# A nanobody against an AMIN domain-containing protein, substitution by substitution

## The starting design

The starting design was a 115-residue nanobody (VHH), modelled against the strands and neighbouring loops of an AMIN domain-containing protein from a Deltaproteobacteria bacterium.

Target sequence: MKRRYVLLSVFLATTSASAAVIRPSMRHEAGGQQTRRYVTEGFFVGGERTVTAAKLTDIRRAKSGDGSERVVFDLSSIADDKEAMPYFQVQAAPEEGRFIVSIWANVAYDFEPARVSKMFAKSGHFKRLNVLPRVEEGLTIIELTLADSASKKKPKFEVFRLSGPSRIIMDIL

Starting nanobody: QVQLQESGGGLVQPGGSLRLSCAASGSISRFIFVGWYRQPPGKQREWVATILGLGPTFYADSVKGRFAISRDNAKNTVYLQMNDLKPEDTAVYYCNALSVSGESWGQGTQVTVSS

Co-folded model of the target and the binder:
Amino acid sequence: MKRRYVLLSVFLATTSASAAVIRPSMRHEAGGQQTRRYVTEGFFVGGERTVTAAKLTDIRRAKSGDGSERVVFDLSSIADDKEAMPYFQVQAAPEEGRFIVSIWANVAYDFEPARVSKMFAKSGHFKRLNVLPRVEEGLTIIELTLADSASKKKPKFEVFRLSGPSRIIMDIL
Amino acid sequence: QVQLQESGGGLVQPGGSLRLSCAASGSISRFIFVGWYRQPPGKQREWVATILGLGPTFYADSVKGRFAISRDNAKNTVYLQMNDLKPEDTAVYYCNALSVSGESWGQGTQVTVSS
Repeated sequence: MKRRYVLLSVFLATTSASAAVIRPSMRHEAGGQQTRRYVTEGFFVGGERTVTAAKLTDIRRAKSGDGSERVVFDLSSIADDKEAMPYFQVQAAPEEGRFIVSIWANVAYDFEPARVSKMFAKSGHFKRLNVLPRVEEGLTIIELTLADSASKKKPKFEVFRLSGPSRIIMDIL
Repeated sequence: QVQLQESGGGLVQPGGSLRLSCAASGSISRFIFVGWYRQPPGKQREWVATILGLGPTFYADSVKGRFAISRDNAKNTVYLQMNDLKPEDTAVYYCNALSVSGESWGQGTQVTVSS
């Protein structure tokens, strides 16, 4: 028996002028090294859409003495290509006090979302991290919610990538 | 709650084309993604294509090079252009969207590819 849904016909009467549109000038490339050219808005992109075998193995956080934080997304090694990086994007969503990280990789078998989320609850910049796997697509979405104090400061960030092993690095000030 | 409505399905011969539409009751520029899924007769629902809020597109291997997902933010509509259709593309096609307020599914539109 196929699942059937009752169609709920609810029409939204709000004006279309409220929608935010991402401009192309807000696109930044996540390069192979830290540049310290931080931004307050827009998004970083990197990796290759043809890389499909990597897995997200861990998400780590480190705090520097100056109060800045580094978030690291660890990716599994791909045999024969230490520089392989699946497509990823890191988008600031300032209207919602959040960053949306999309990585075209599934989580590894032993990935522990609850441990990662608990570690981010103690961050100075972030109050919450949610991992939203889309297993069939091979996509992992991570929502990083800014703490209220950090959101008011309009934090700066940079994203870059490293190899050996593949890592996506987000620095937030 | 955001509502999604698919249209544009129908009967088409092998090698033919169809364009499916997914109209949303809210702004699609606020979605994390919009995707197309299909359920072939007697089989589980399977992923077809995804467009991220930033614009990048992704496809299942079975449709790469034949299908194209796109969007029109002004019309709050996502499209699936299906070219070079094959009998195995026969399915009910569903639109799916994820936003910060949750996940929404459309009711589906039938595509039948038959000689």

Every structure and binding verdict here came from computation, and none was measured. Residues are numbered sequentially along each chain, with no antibody scheme.

The binder's CDR2 made extensive contact: T50, L52, P56 and F58 gathered around target Y87 and W104, while L54 lay against target I22, F43, Q89 and Q91. In CDR1, I32 met target I100, and F33 met target R134 and I141. Framework residues Y37 and W47 formed hydrogen bonds with the target's charged patch of R134, E136 and E137. In CDR3, V100 rested against target E96 and R98, and E103 formed a salt bridge with target R134.

## Round 1: I32F

My read on I32F was a probable large loss in predicted affinity. The binder's isoleucine had rested against target I100, but with phenylalanine the nanobody could not be placed reliably. The rigid ring may have been too bulky for this spot on the target's strands. The starting design remained the current lead.

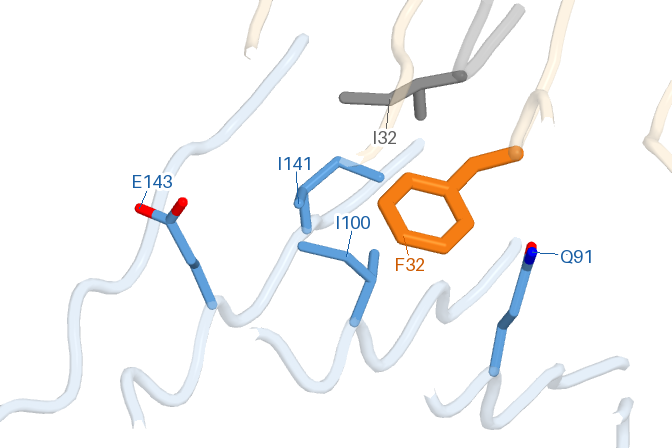
I32F near target Q91, I100, I141 and E143, with the old side chain gray, the new one orange and target residues blue. These views use one predicted model apiece and draw its polar contacts as dashes; the text counts only contacts that most of the models share.

## Round 2: I32Q/F33V/N96L

Following I32Q/F33V/N96L, the complex was predicted to be far less stable. Binder I32 and F33 had covered target I100, R134 and I141, and binder N96 had grazed target R134. No dependable binding geometry emerged for the variant. Lost hydrophobic contact was a plausible cause, but no single substitution could be blamed, and all were dropped.

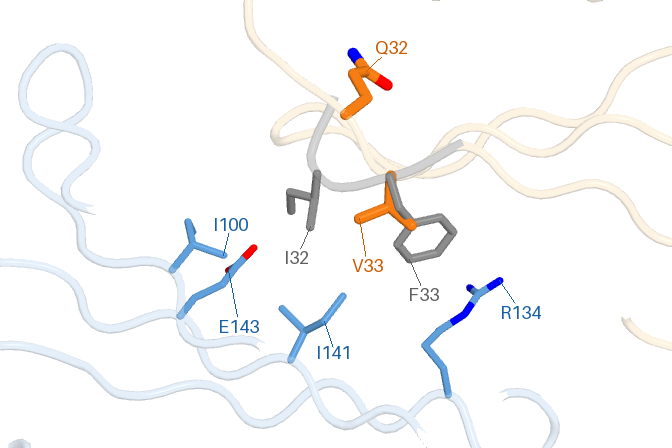
I32Q and F33V laid onto the earlier design's pose, with target I100, R134, I141 and E143.

## Round 3: T50N

In terms of predicted binding, T50N was an improvement over the current lead. This CDR2 residue lay against target W104 both before and after, but the nanobody shifted. Binder R30 gained a backbone hydrogen bond to target Q91, binder L52 reached target Q89, and binder V100 reached target A93. Meanwhile binder W47 and F58 lost touch with target W104 and Y87, respectively. The benefit may have come from this overall reseating. The variant became the current lead.

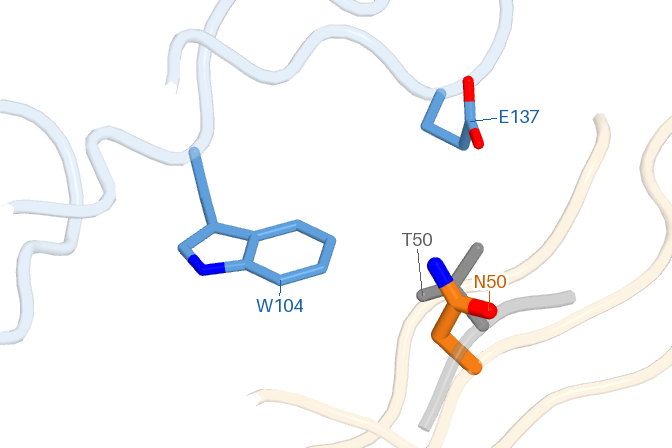
T50N with target W104 and E137.

## Round 4: V100T

The call for V100T was that predicted binding went down. In the current lead, this CDR3 valine touched target A93, E96 and I100. Threonine, in a shifted pose, touched target Q91 and A93, hydrogen-bonded to E96 and made a backbone hydrogen bond to R98. Contact with target I100 disappeared, as did the bond from binder R30 to target Q91. The new polar contacts apparently did not repay those losses, and valine stayed.

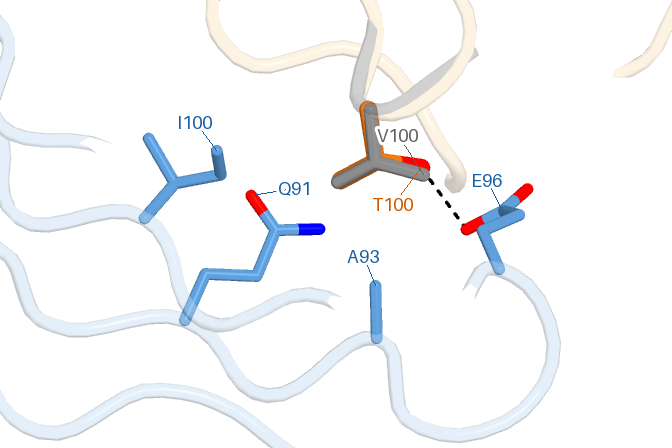
V100T with target Q91, A93, E96 and I100, the old binder laid onto the new pose.

## Round 5: V100E

For V100E, the computed verdict was strongly destabilizing for binding. The pose shifted here too. Glutamate kept contact with target A93 and E96 and added a backbone hydrogen bond to target R98, but it lost target I100 and brought a negative charge close to E96. Repulsion between the carboxylates could explain why it fared worse than threonine. The current lead was unchanged.

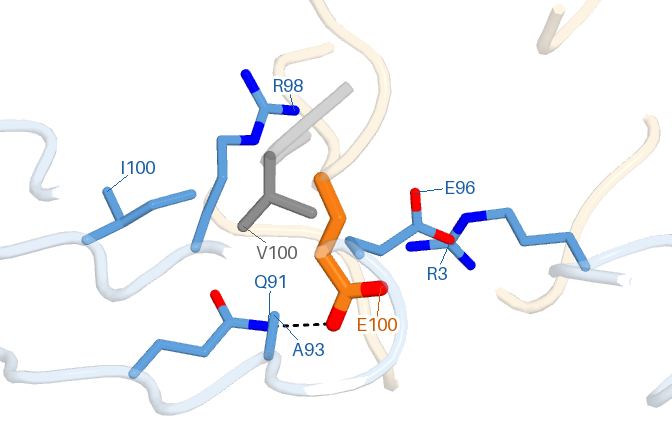
V100E with target A93, E96, R98 and I100, the old binder laid onto the new pose.

## Round 6: L52P

What L52P did to predicted binding was improve it greatly. The CDR2 leucine had touched target Y87, Q89 and W104, and proline kept only the aromatic partners. Nearby, binder P56 gained contact with target R49 and binder F58 regained target Y87, although binder Y37 lost its hydrogen bond to target R134.

Proline restricts the backbone, so it may have held the loop in a shape suited to this aromatic surface. The contacts alone did not account for the size of the gain. L52P joined T50N in the current lead.

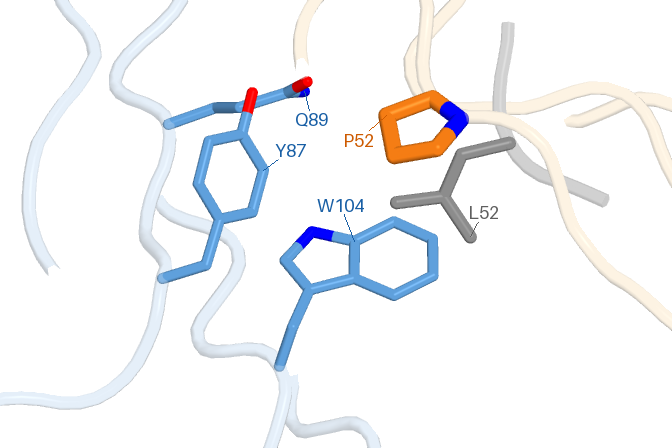
L52P with target Y87, Q89 and W104.

## Round 7: G53A

I read G53A as probably making no real difference to predicted affinity. The CDR2 glycine had only brushed target Q89. Alanine made a backbone hydrogen bond to it and touched target F43, while binder N50 gained a hydrogen bond to target E137. There seemed to be room for a methyl group but no clear reward, so it was not adopted in this round.

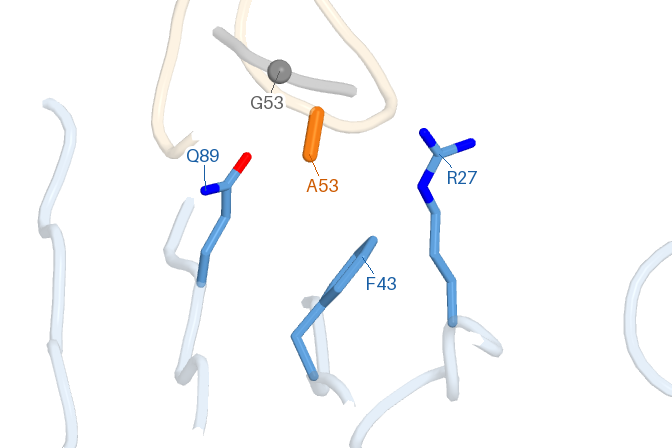
G53A with target R27, F43 and Q89.

## Round 8: L98Y

Following L98Y, the modelled complex was about equally stable. In CDR3, tyrosine preserved leucine's contact with target I141 and added a hydrogen bond to target E143. Binder I32 also reached target Q91. A hydrogen bond to a surface carboxylate must compete with water, which may be why it counted for little. The current lead stood.

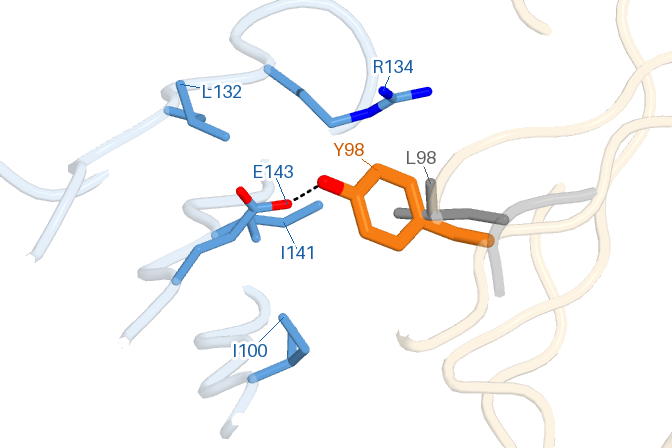
L98Y with target I100, L132, R134, I141 and E143.

## Round 9: T57N

For predicted binding, T57N was neither a gain nor a loss. The CDR2 threonine had made marginal contact with target R49, and asparagine formed a backbone hydrogen bond to it. Threonine had made that bond in the starting design, which suggested that it did not need the new side chain. Threonine was retained.

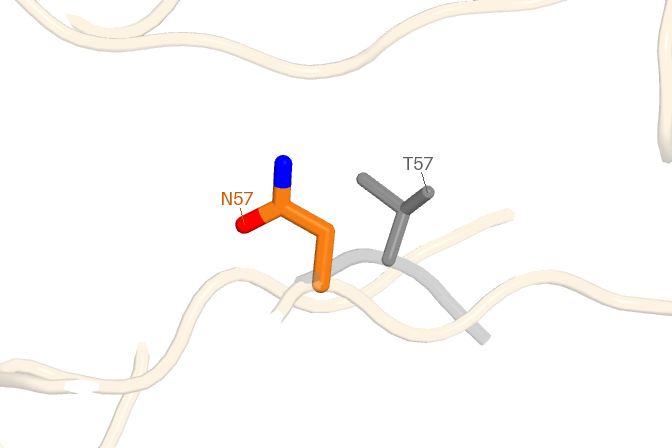
T57N, with no target residue close enough to be drawn.

## Round 10: I32A/G53A/L98Y

The call for I32A/G53A/L98Y was that predicted binding went up. Binder A32 kept the contact with target I100 and added a backbone hydrogen bond to target Q89. Binder A53 again engaged target F43 and Q89. Binder Y98 lay across target I100, I141 and E143 and hydrogen-bonded to the last, where leucine had met only I141. Elsewhere, binder R30 gained a salt bridge with target E96, F33 a contact with target I141, and N50 a hydrogen bond to target E137, while binder V100 left target A93.

G53A and L98Y had each been neutral alone, so the gain came either from I32A or from the combination. A smaller residue 32 may have let its neighbours settle closer to the target, but I32A was never tested alone. All three substitutions entered the current lead.

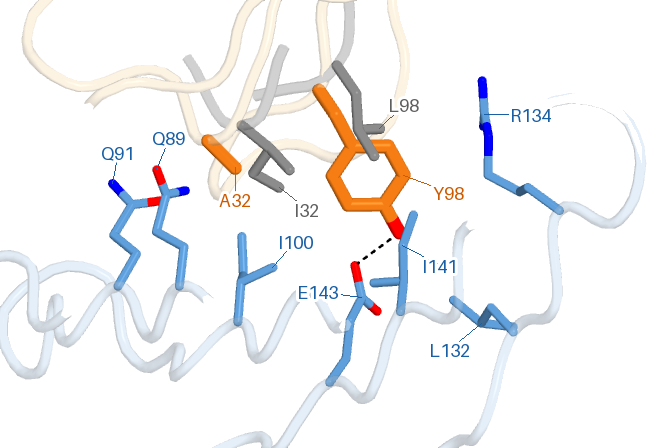
I32A and L98Y with target Q89, Q91, I100, I141 and E143.

## Round 11: L54I

The computed verdict on L54I was neutral for binding. Like leucine, isoleucine at this CDR2 position sat against target I22, F43 and V45 and made backbone hydrogen bonds to target Y87 and Q89. It also reached target R27. The hydrophobic patch seemed indifferent to where the side chain branched, and leucine stayed.

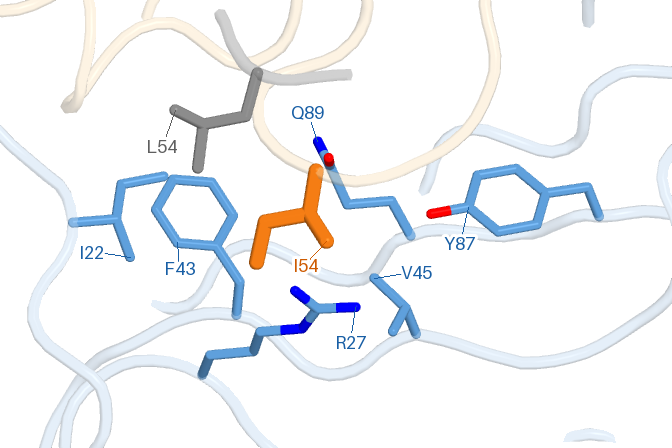
L54I with target I22, R27, F43, V45, Y87 and Q89.

## Round 12: N50R/V100I/E103D

What N50R/V100I/E103D did to predicted binding was essentially nothing. Binder R50 kept target W104, reached L139, and formed a salt bridge with E137 and a hydrogen bond to its backbone, but it also approached the positive target R134. Isoleucine at binder position 100 added target A93 and I100 to valine's contacts, and binder D103 preserved the salt bridge with target R134. Binder W47 lost its hold on target E136. Gains and losses may have cancelled, and the set was not carried forward.

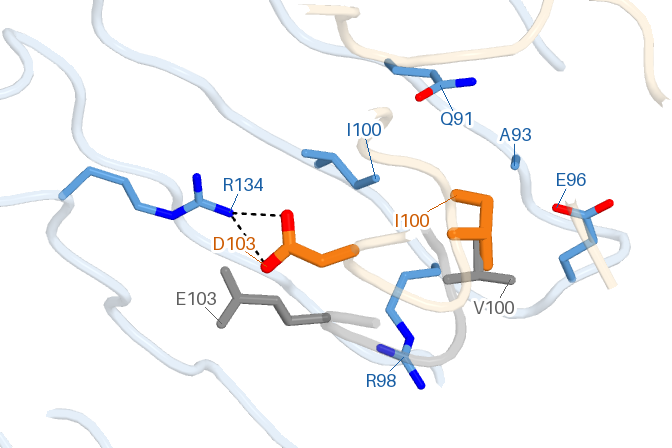
V100I and E103D with target A93, E96, R98, I100 and R134.

## Round 13: F33L

My read on F33L was probably no real change in predicted affinity. The CDR1 phenylalanine had spanned target W104, L139 and I141, whereas leucine reached only W104. Binder N50 lost contact with that tryptophan, and binder R30 lost a salt bridge with target E41. The contacts did not explain why these losses cost so little. The current lead kept phenylalanine.

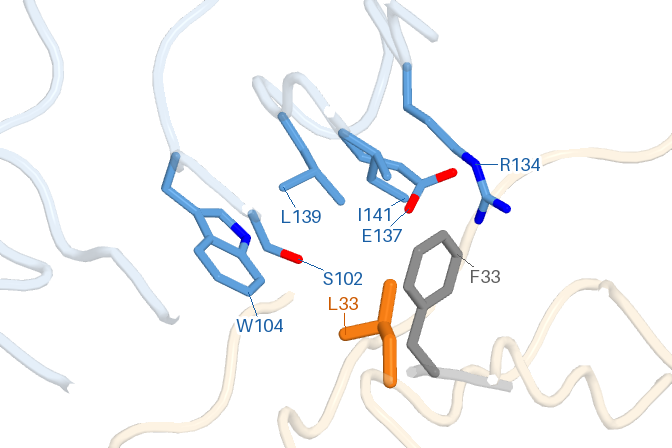
F33L with target S102, W104, R134, E137, L139 and I141.

## Round 14: L54Y

Following L54Y, the complex was predicted to be about as stable as before. Tyrosine kept target F43, exchanged target I22 and V45 for V21, and preserved the backbone hydrogen bonds to target Y87 and Q89. Leucine, isoleucine and tyrosine all shared those bonds and the F43 contact, which may have mattered more than side-chain shape. Leucine again stayed.

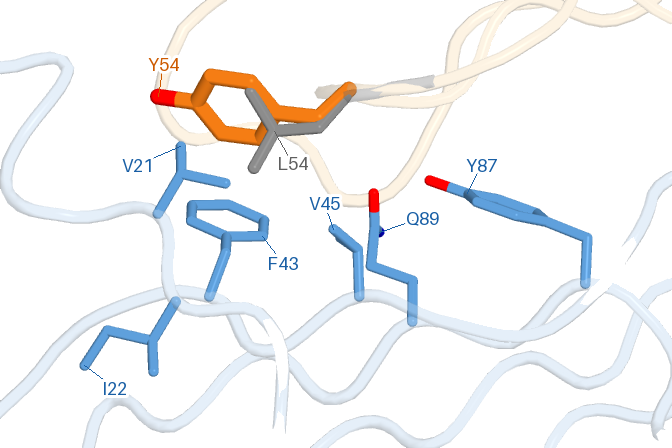
L54Y with target V21, I22, F43, V45, Y87 and Q89.

## Round 15: Y98F

In terms of predicted binding, Y98F was level with the current lead. Removing the hydroxyl ended the contact and hydrogen bond with target E143, while the ring stayed against target I100 and I141. This suggested that the hydrogen bond contributed little, in agreement with round 8. Tyrosine was retained.

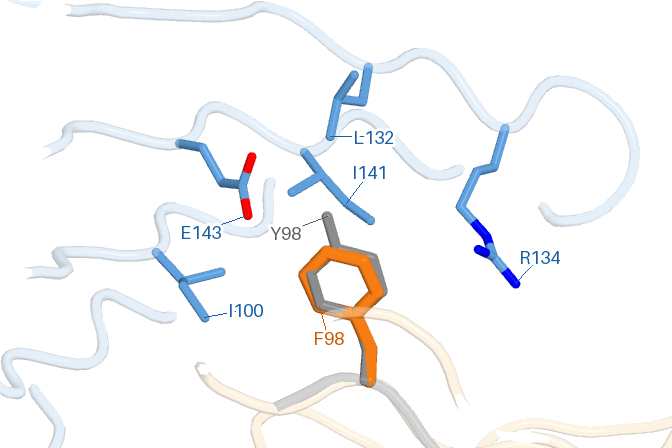
Y98F with target I100, L132, R134, I141 and E143.

## Round 16: R30M/Y98D/V100A

The call for R30M/Y98D/V100A was that predicted binding fell sharply. Binder R30 had formed salt bridges with target E41 and E96, binder Y98 had covered target I100, I141 and E143, and binder V100 had met target E96 and R98. The variant had no trustworthy placement on the target. Removing a positive charge, putting an acid near target E143 and shrinking the hydrophobic surface could each have contributed. None of the substitutions was kept.

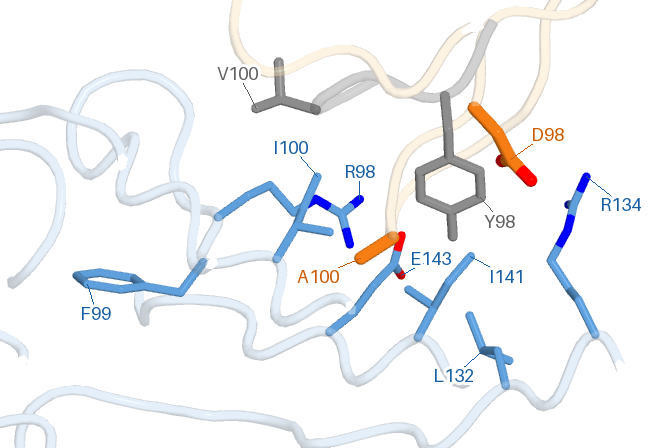
Y98D and V100A laid onto the earlier design's pose, with target R98, I100, R134, I141 and E143.

## The final design: I32A/T50N/L52P/G53A/L98Y

The best design overall was the lead from round 10. Its predicted binding was far better than that of the start, and its interface was modelled with confidence.

Final sequence: QVQLQESGGGLVQPGGSLRLSCAASGSISRFAFVGWYRQPPGKQREWVANIPALGPTFYADSVKGRFAISRDNAKNTVYLQMNDLKPEDTAVYYCNAYSVSGESWGQGTQVTVSS

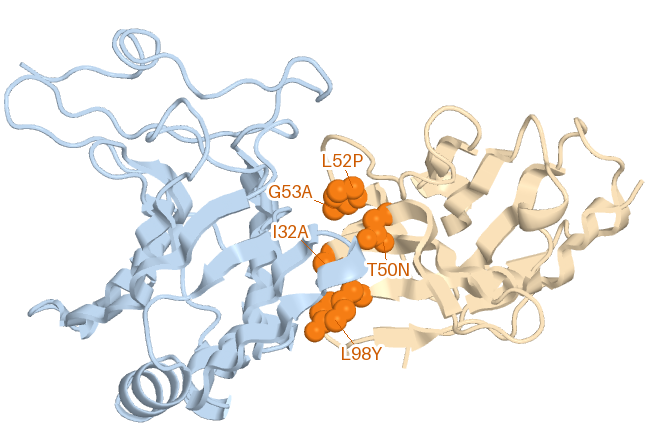
The whole final complex, with the target pale blue, the binder pale orange and side chains that differ from the start as orange spheres.

## What this target wants from a binder

The predictions favored a CDR2 fitted around target Y87 and W104, with binder N50 and P52 the only individually isolated gains and P56 and F58 alongside. Binder position 54 accepted aliphatic or aromatic side chains against target F43, while backbone hydrogen bonds tied binder positions 32, 53 and 54 to target Q89.

Over target I100 and I141, the favored arrangement had a small alanine at binder position 32 and an aromatic ring at 98, in combination with alanine at 53 in CDR2. Binder position 33 tolerated phenylalanine or leucine, and binder position 100 did best with a branched hydrophobic residue. Around these, binder R30 paired with target E41 and E96, binder E103 paired with target R134, and framework Y37 and W47 engaged the target's charged patch, although none of these four was tested alone.

The predictions argued against a bulky ring at binder position 32, a polar or especially an acidic residue at binder position 100, and stripping charge and hydrophobic contact together. Extra hydrogen bonds alone were no reliable route to better predicted binding.